Biochemist: The target is the HTH-type transcriptional regulator LrpA from Ktedonobacterales, with this sequence: MIQLDAVDKAILRELRENSRLSIRKLAEKVHMTAPAVNERVRRLEEQGIITRYTIQIDRSKLASAGQMMAFVQVMVESSDHRSFLRFAQNCAEIIEYYRIAGDACYLLKIQAPDTTALDEFLDRLLRYGNYRLNLVISGSVKEMEPID

The starting design is a 70-residue minibinder: SLDELFRNKRIIEVRFLSDKEVDGEPFEKYLVILERKGRPYGVETLYDKENDRWLLITIESKEFLRARLQ

Backbone model:
């Protein structure tokens, strides 16, 4: 169990806003020396609090704009769960998958370029069970700020 | 048209479900029953009468579809 102090939280907040900040700029923002901030950042990385640095992409500006996105409920028969998980782990169309409570066994978030690709994906999915797909019309992902 | 939306697929039935309003615009909701490779499946669509367009919203495989066709 790792405890974060107020400085650690301030560092994380600043890096979340702009992860390209130099150590010097970050130190200015959190009112510390550069060596002290550098040690804090390295510790956060070593402890696995910071797992990786990544980017967000505005996909509407890419040639792949217009991808279909959908959520899919799947009823997987009890004997097929292990093979389904292998399929899901290796299936490029499946972006996220969750085991869920209720009548359906899994909830998938998927992407496909068109209805032909979607049909082909659904044919493969049907080997594991029946499904109900809802096309995403619009959406938003909110960032949660639990660092207080 | 509906045939253009599902080119190269066999339409078995088109069933009116309800009227629907989305952002103040009227739509008609249909269940389209299709067959591909010998397998039936259902597609819910919204028909925009004003612009003569069909919008895909839901696809269901046979087991889910059966529950709706009773």
């Amino acid at each position: 169990m790792i405890q974060l102090d107020a400085v650690d939280k301030a560092i994380l907040r600043e890096l979340r806003e702009n992860s390209r900040l130099s150590i010097r700029k970050l130190a200015e923002k959190v009112h510390m020396t550069a060596p002290a901030v550098n040690e804090r950042v390295r510790r956060l990385e070593e402890q696995g609090i910071i797992t990786r640095y990544t980017i967000q992409i505005d996909r509407s500006k890419l040639a792949s704009a217009g991808q279909m996105m959908a959520f899919v409920q799947v009823m997987v028969e009890s004997s097929d769960h292990r093979s389904f998980l292998r399929f899901a782990q290796n299936c490029a169309e499946i972006i996220e998958y969750y085991r869920i409570a209720g009548d359906a066994c899994y909830l998938l978030k998927i992407q496909a370029p068109d209805t032909t690709a979607l049909d082909e994906f659904l044919d493969r999915l049907l080997r594991y069970g029946n499904y109900r797909l809802n096309l995403v019309i619009s959406g938003s992902v909110k960032e949660m700020e639990p660092i207080d | 048209s509906l045939d253009e939306l599902f080119r190269n697929k066999r339409i078995i039935e088109v069933r009116f479900l309800s009227d629907k309003e989305v952002d103040g615009e009227p739509f008609e909701k249909y269940l389209v029953i299709l067959e591909r490779k010998g397998r039936p499946y259902g597609v819910e669509t919204l028909y925009d009468k004003e612009n003569d367009r069909w919008l895909l919203i839901t696809i269901e495989s046979k087991e889910f579809l059966r529950a709706r066709l009773q």

Where does it sit?

Structural biologist: Its fourth strand pairs with the target strand running from Tyr131 to Leu135. Alongside, a target helix presents hydrophobic Leu122 and Leu126 and acidic Asp119 and Asp123. All the structures and binding changes here come from computation, and none has been measured.

Biochemist: Take the binder mutant p.Arg36Tyr/p.Arg39Phe/p.Ser61Met. Arg36 forms a salt bridge with target Asp123, Arg39 lies against Leu126, and Ser61 hydrogen-bonds to Asn130 and Tyr131.

Structural biologist: It ranks lower than the start, with no reliable placement on the target. Losing a charge pair or crowding the Ser61 loop could be responsible, but the edits can't be separated.

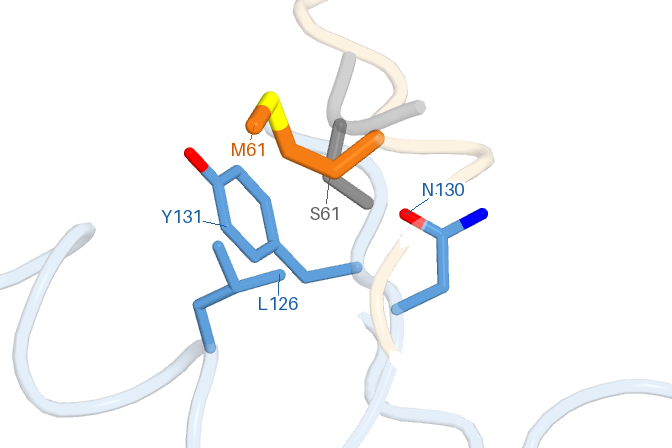
Binder edit p.Ser61Met beside target Leu126, Asn130 and Tyr131, with the old side chain gray, the new one orange and target residues blue. The close-ups each come from a single predicted structure, whose polar contacts are dashed; the text goes by what most predictions agree on, which may be fewer bonds.

Biochemist: What about p.Leu5Phe/p.Lys29Ala? Leu5, in the binder's first helix, grazes target Thr115, while Lys29 in the second strand has no lasting contact.

Structural biologist: Computed binding goes up sharply, and this becomes the current lead. Phe5 rests on target Thr115 and Asp119, while Ala29 stays clear. The broad ring probably covers more of the target helix, though neither edit appears alone.

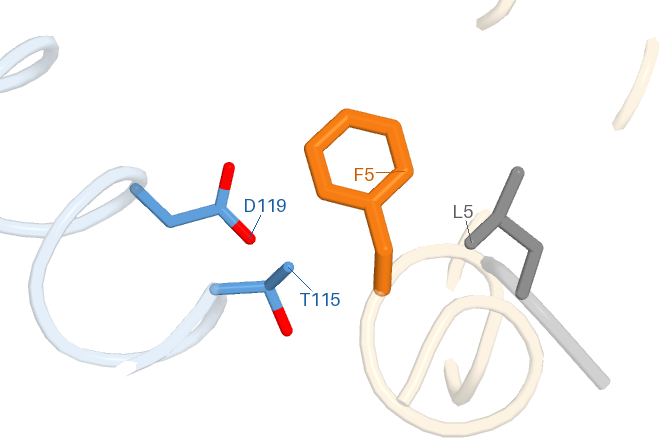
Binder p.Leu5Phe near target Thr115 and Asp119, with the old binder laid onto the new pose.

Biochemist: And p.Glu63Met/p.Phe64Met, in the binder's second helix? Glu63 contacts target Asn130, and Phe64 covers Met75, Asn130, Tyr131 and Arg132.

Structural biologist: The pair is predicted to be tolerated, without gain, so the current lead stays. Met63 still touches Asn130, and Met64 keeps Asn130 and Tyr131. Hydrogen bonds to target Asn130 and Asn134 disappear, but binder Ile59 reaches Leu118, perhaps compensating.

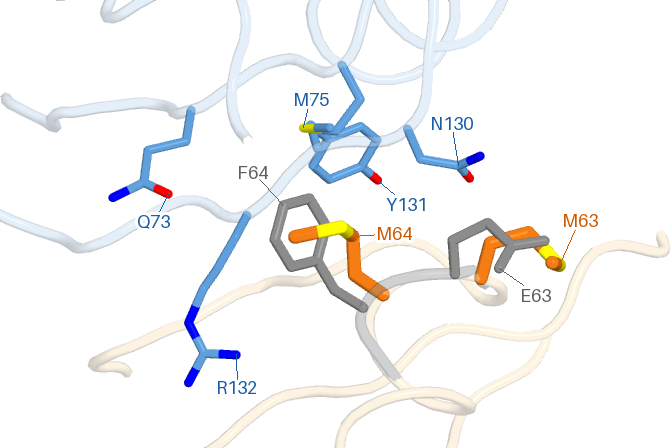
Binder p.Glu63Met/p.Phe64Met with target Gln73, Met75, Asn130, Tyr131 and Arg132.

Biochemist: How does p.Ile59Thr fare? Ile59, on the binder's fourth strand, nestles against target Leu122 and Leu133 and pairs with the Leu133 backbone.

Structural biologist: It is predicted to be severely damaging, and no dependable complex emerges. Threonine keeps the branched shape but is smaller and polar, so it likely leaves those leucines poorly covered.

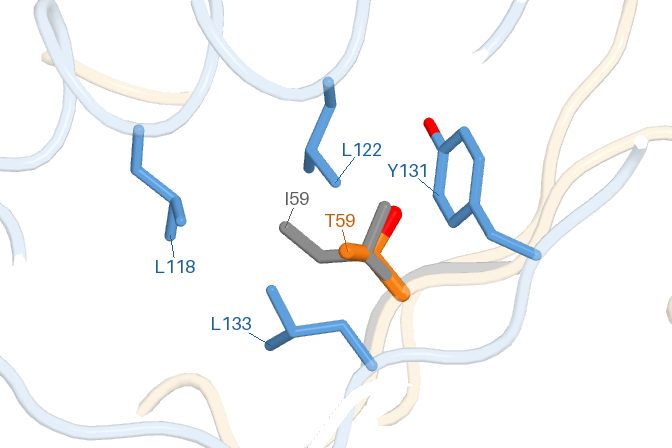
Binder p.Ile59Thr among target Leu118, Leu122, Tyr131 and Leu133.

Biochemist: What does p.Phe64Met do alone, replacing the ring over target Met75 and Asn130 to Arg132?

Structural biologist: Computed binding is essentially unchanged, and the edit isn't kept. Met64 holds only Asn130 and Tyr131, and binder Lys62 and Glu63 lose their backbone bonds to Asn130. A flexible hydrophobic chain apparently suffices here.

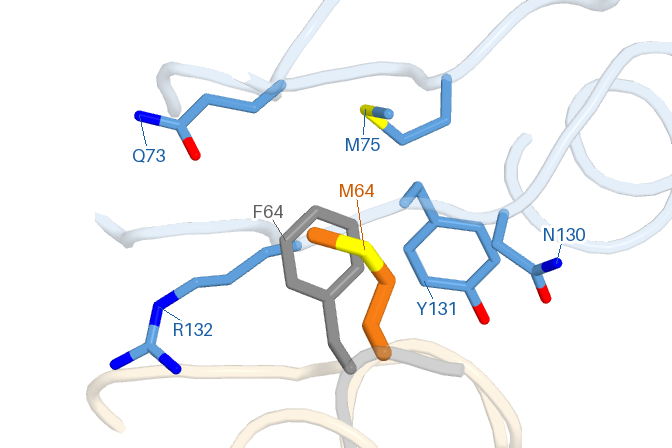
Binder p.Phe64Met beside target Gln73, Met75, Asn130, Tyr131 and Arg132.

Biochemist: Consider p.Phe5Leu/p.Ser61Asn. Phe5 covers target Thr115 and Asp119, and Ser61 bonds to Asn130 and the Tyr131 backbone.

Structural biologist: This mutant is predicted to bind more weakly than the current lead. Leu5 retains only Asp119. Asn61 keeps the Tyr131 bonds, but it and binder residues 62 and 63 no longer hydrogen-bond to Asn130. That fits a preference for phenylalanine at 5, although either edit could be costly.

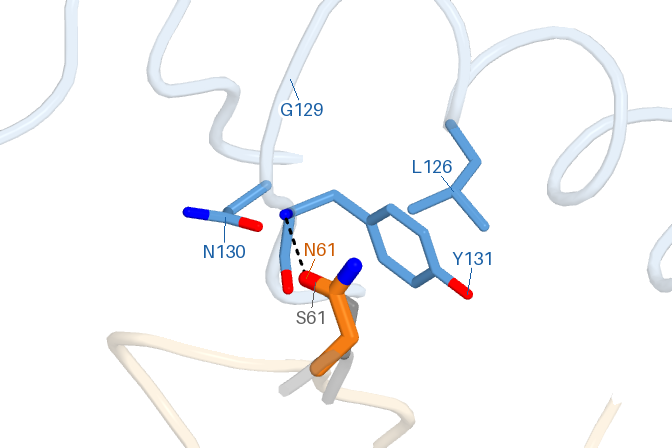
Binder p.Ser61Asn near target Leu126, Gly129, Asn130 and Tyr131.

Biochemist: Then p.Ile57Ala? This residue of the binder's fourth strand makes a backbone hydrogen bond with target Leu135.

Structural biologist: The edit is expected to enhance affinity and joins the current lead. Ala57 preserves that bond, which needs no particular side chain, and binder Asp23 gains a hydrogen bond to target Ser138. Removing bulk may let this end settle closer.

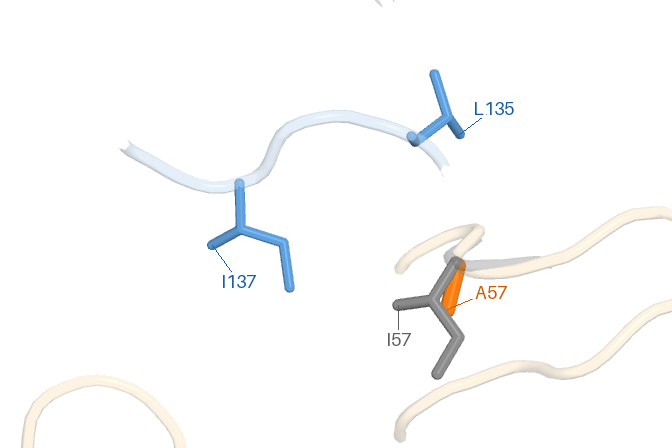
Binder p.Ile57Ala next to target Leu135 and Ile137.

Biochemist: How about p.Arg36Phe/p.Phe64Leu? Binder Arg36, on the second strand, now bridges target Asp119 and Asp123, and Phe64 still covers the Met75 patch.

Structural biologist: It ranks far lower. Phe36 makes no sustained contact, and Leu64 keeps only Tyr131 and Arg132. Binder Arg39 picks up Asp123, evidently without making up the loss. I suspect the missing charge at 36, since methionine is tolerated at 64, but leucine may contribute.

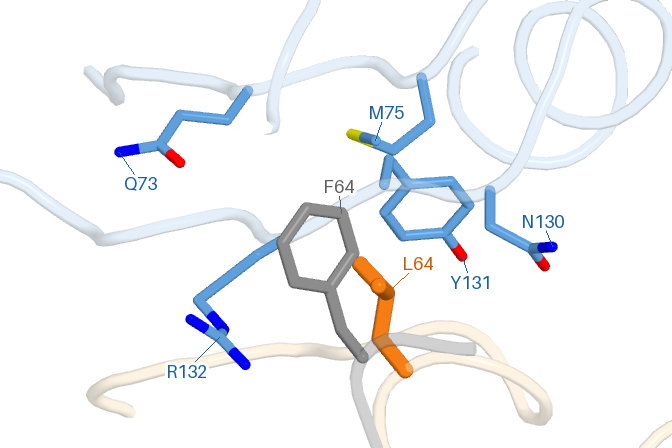
Binder p.Phe64Leu with target Gln73, Met75, Asn130, Tyr131 and Arg132.

Biochemist: And p.Arg36Asn/p.Ser61Asn/p.Phe64Pro? These binder residues contact the target's aspartates, Asn130 and Tyr131, and the Met75 patch, respectively.

Structural biologist: Computed binding goes down. Asn36 only brushes Asp119 and Pro64 loses touch with the target, while Asn61 keeps its hydrogen bonds and adds Leu126. A neutral amide can't form a salt bridge, and proline may disturb the helix, so several causes are plausible.

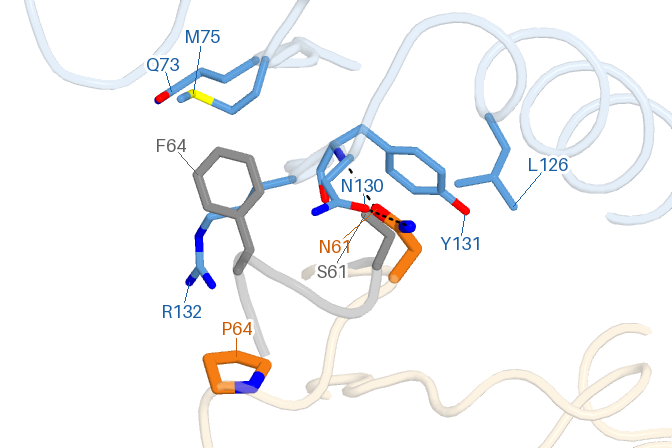
Binder p.Ser61Asn/p.Phe64Pro with target Gln73, Met75, Leu126, Asn130, Tyr131 and Arg132.

Biochemist: What of p.Asp23Glu/p.Leu56Met/p.Phe64Tyr? The binder's loop residue Asp23 bonds to target Ser138, Leu56 leans on Leu135, and Phe64 covers Met75 and Asn130 to Arg132.

Structural biologist: Together they are expected to reduce affinity. Yet each new residue keeps the same partners, so the contacts don't account for the drop.

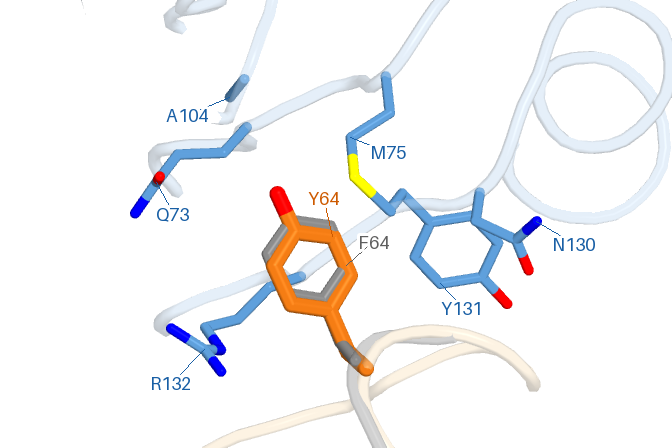
Binder p.Phe64Tyr near target Gln73, Met75, Ala104, Asn130, Tyr131 and Arg132.

Biochemist: Take p.Phe5His/p.Thr58Leu/p.Ser61Asn. Binder Phe5 touches target Thr115, Thr58 in the fourth strand hydrogen-bonds to Asn134, and Ser61 holds Asn130 and Tyr131.

Structural biologist: The mutant is predicted to bind much more weakly, and its position on the target is uncertain. Other Asn61 mutants still dock, which casts suspicion on the more polar ring at 5 or on leucine at 58, which favors a strand less than threonine does.

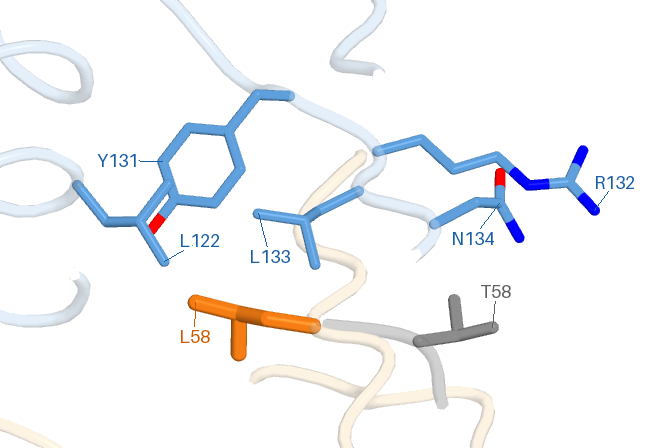
Binder p.Thr58Leu with target Leu122, Tyr131, Arg132, Leu133 and Asn134.

Biochemist: And p.Asp23Lys/p.Ile59Leu? Binder Asp23 bonds to target Ser138, and Ile59 sits against Leu122 and Leu133.

Structural biologist: Computed binding goes down steeply, with no trustworthy binding mode. Leucine is just as hydrophobic but branches differently, so shape may matter at 59. The charge reversal at 23 could equally be responsible.

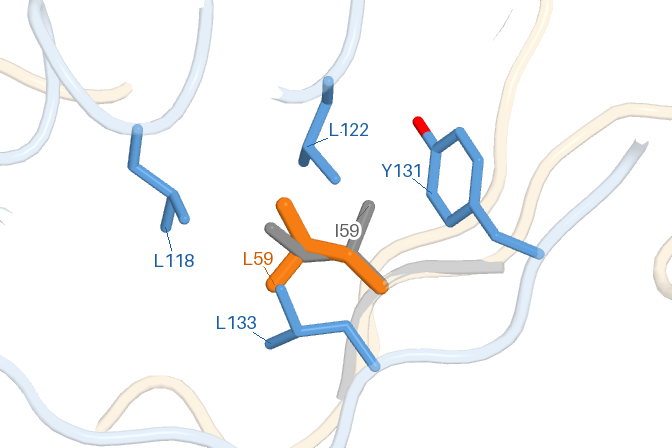
Binder p.Ile59Leu among target Leu118, Leu122, Tyr131 and Leu133.

Biochemist: What happens with p.Ile59Glu alone, at that same contact with target Leu122 and Leu133?

Structural biologist: It is expected to reduce affinity greatly, and again no convincing complex forms. Burying a carboxylate against leucines would strip away its water without offering a partner, which is the likely cost.

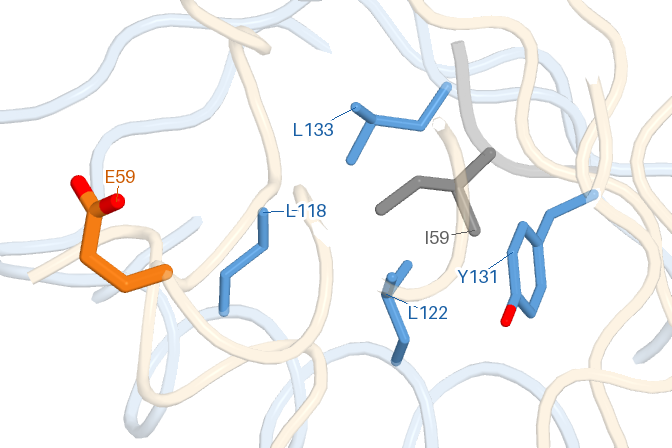
Binder p.Ile59Glu with target Leu118, Leu122, Tyr131 and Leu133, the mutant laid onto the earlier design's pose.

Biochemist: How does p.Lys9Tyr/p.Thr45Ile compare? Lys9, in a binder loop, forms a salt bridge with target Asp119, while Thr45 in the third strand has no regular partner.

Structural biologist: It ranks about level with the current lead, which stays. Tyr9 hydrogen-bonds to Asp119, seemingly a fair substitute for the charge pair, and Ile45 remains off the interface.

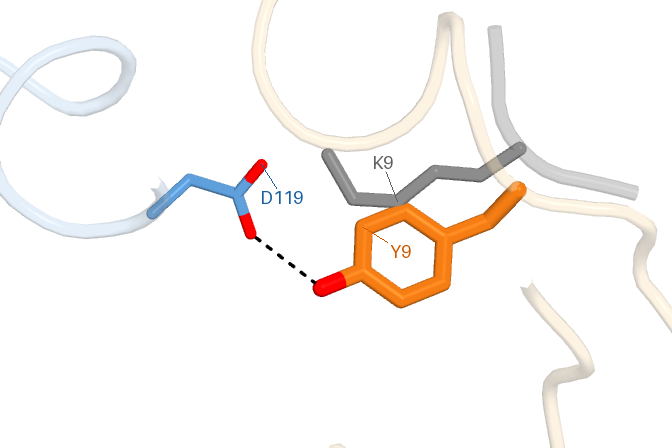
Binder p.Lys9Tyr beside target Asp119.

Biochemist: Consider p.Ser1Asn/p.Arg36Ile/p.Ile59Phe. The binder's Ser1 backbone bonds to target Thr115, Arg36 pairs with Asp119 and Asp123, and Ile59 meets Leu122 and Leu133.

Structural biologist: The combination is predicted to be highly damaging. Asn1 and Ile36 disengage, and binder Thr58 loses its bond to Asn134. Phe59 retains the leucine contacts and backbone pairing, so the lost salt bridges are a likelier cause, though the ring isn't cleared.

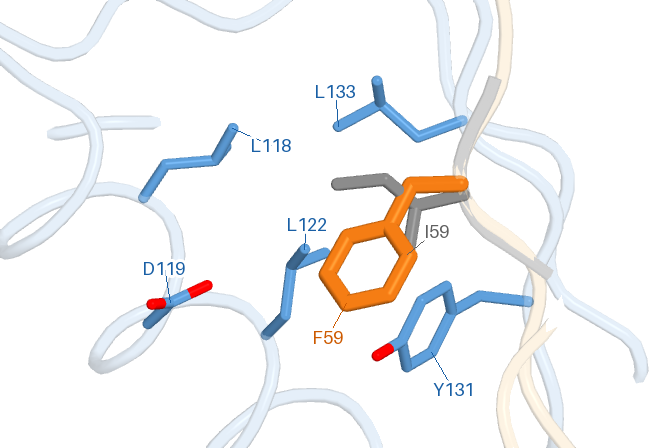
Binder p.Ile59Phe with target Leu118, Asp119, Leu122, Tyr131 and Leu133.

Biochemist: And p.Lys9Tyr/p.Thr45Ile/p.Thr58Val? Binder Lys9 pairs with target Asp119, Thr45 is away from the target, and Thr58 bonds to Asn134.

Structural biologist: This one is predicted to bind more tightly, and all three edits enter the current lead. Val58 only skims target Arg132, Leu133 and Asn134. Binder Tyr9 bonds to Asp119, both it and Phe5 lie against that residue, and Tyr41 reaches Leu126, while Lys37 loses Asp123. Since the other two edits together are neutral, valine makes the difference in this background. It may steady the strand by keeping threonine's branching, which leucine lacks.

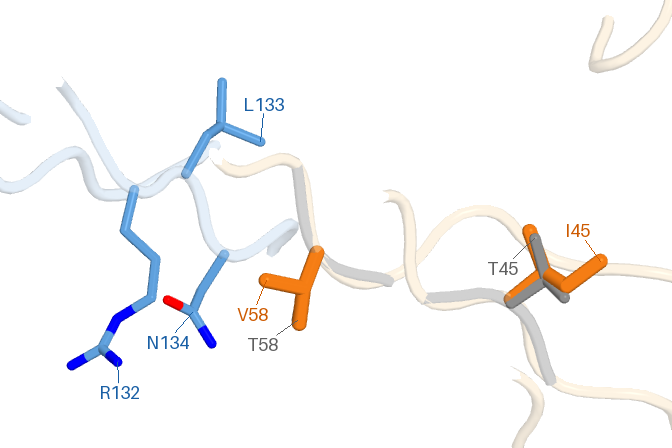
Binder p.Thr45Ile/p.Thr58Val with target Arg132, Leu133 and Asn134.

Biochemist: What about p.Glu4Ser/p.Glu60Tyr/p.Ser61Ala? Binder Glu4 lightly touches target Thr115 and Thr116, Glu60 forms a salt bridge with Arg132, and Ser61 bonds to Asn130 and Tyr131.

Structural biologist: It ranks lower. Ser4 gains a hydrogen bond to Thr115, but Tyr60 merely rests on Arg132, and Ala61 keeps its backbone pairing and packing with Tyr131 while losing Asn130. The missing charge pair and hydroxyl probably outweigh the gain.

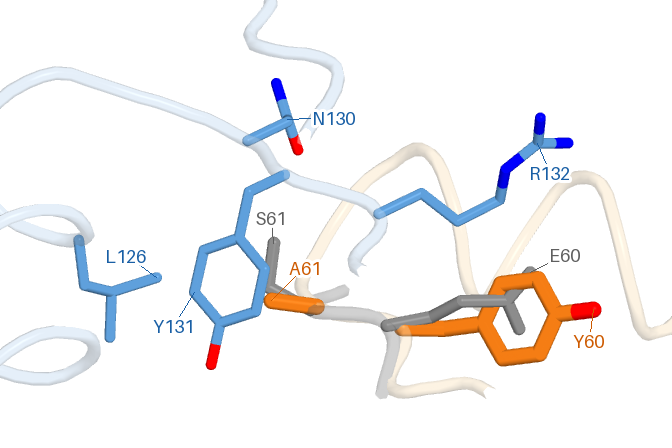
Binder p.Glu60Tyr/p.Ser61Ala near target Leu126, Asn130, Tyr131 and Arg132.

Biochemist: And p.Ser61Asp/p.Lys62Asn/p.Phe64Tyr? Binder Ser61 and the Lys62 backbone both bond to target Asn130, and Phe64 spans Gln73, Met75 and Asn130 to Arg132.

Structural biologist: Computed binding goes down a long way. Asp61 keeps the Tyr131 bonds but loses the one to Asn130, Asn62 disengages, and Tyr64 misses Gln73. Farther off, binder Phe5, Tyr9 and Tyr41 lose packing against the target helix. Placing a charge against target Leu126, as Asp61 does, may be unfavorable, but no edit is isolated.

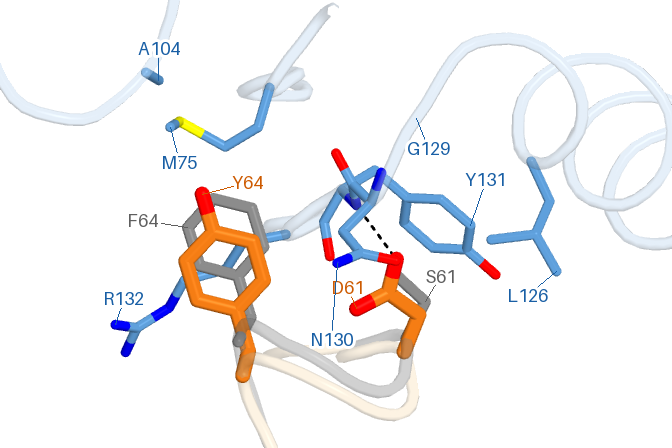
Binder p.Ser61Asp/p.Phe64Tyr with target Met75, Ala104, Leu126, Gly129, Asn130, Tyr131 and Arg132.

Biochemist: Which design comes out best overall?

Structural biologist: The one carrying p.Leu5Phe/p.Lys9Tyr/p.Lys29Ala/p.Thr45Ile/p.Ile57Ala/p.Thr58Val. It ranks far higher than the start, and its interface is predicted with confidence: SLDEFFRNYRIIEVRFLSDKEVDGEPFEAYLVILERKGRPYGVEILYDKENDRWLLAVIESKEFLRARLQ

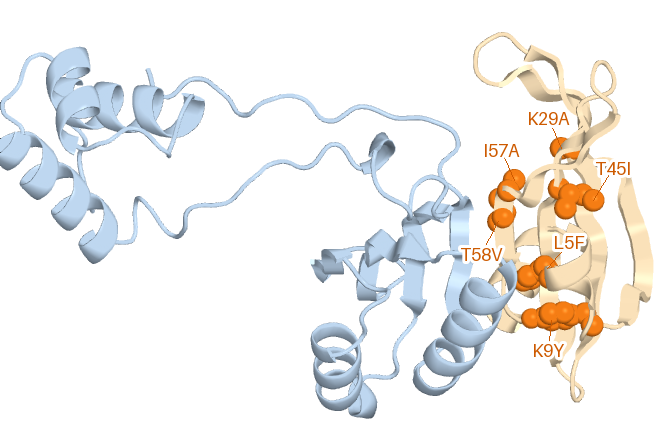
The final complex, with the target pale blue, the binder pale orange and side chains that differ from the start as orange spheres.

Biochemist: So what does this target want from a binder?

Structural biologist: The predictions favor a strand whose residues 57, 59 and 61 pair with the backbone of target Leu135, Leu133 and Tyr131. Along it they prefer small alanine at 57, branched nonpolar valine at 58, and isoleucine at 59 against target Leu122 and Leu133. Glu60 meets target Arg132, and small, polar Ser61 bonds to Asn130.

Against the target helix, they favor Phe5 over Thr115 and Asp119, a hydrogen-bond donor such as tyrosine or lysine at 9, and Arg36 between Asp119 and Asp123. Binder position 64 accepts phenylalanine or methionine.

The clearest thing to avoid is a polar or charged residue at 59. Every mutant that replaces Arg36 or Ser61, or puts tyrosine at 64, also ranks lower, though those edits always come with others.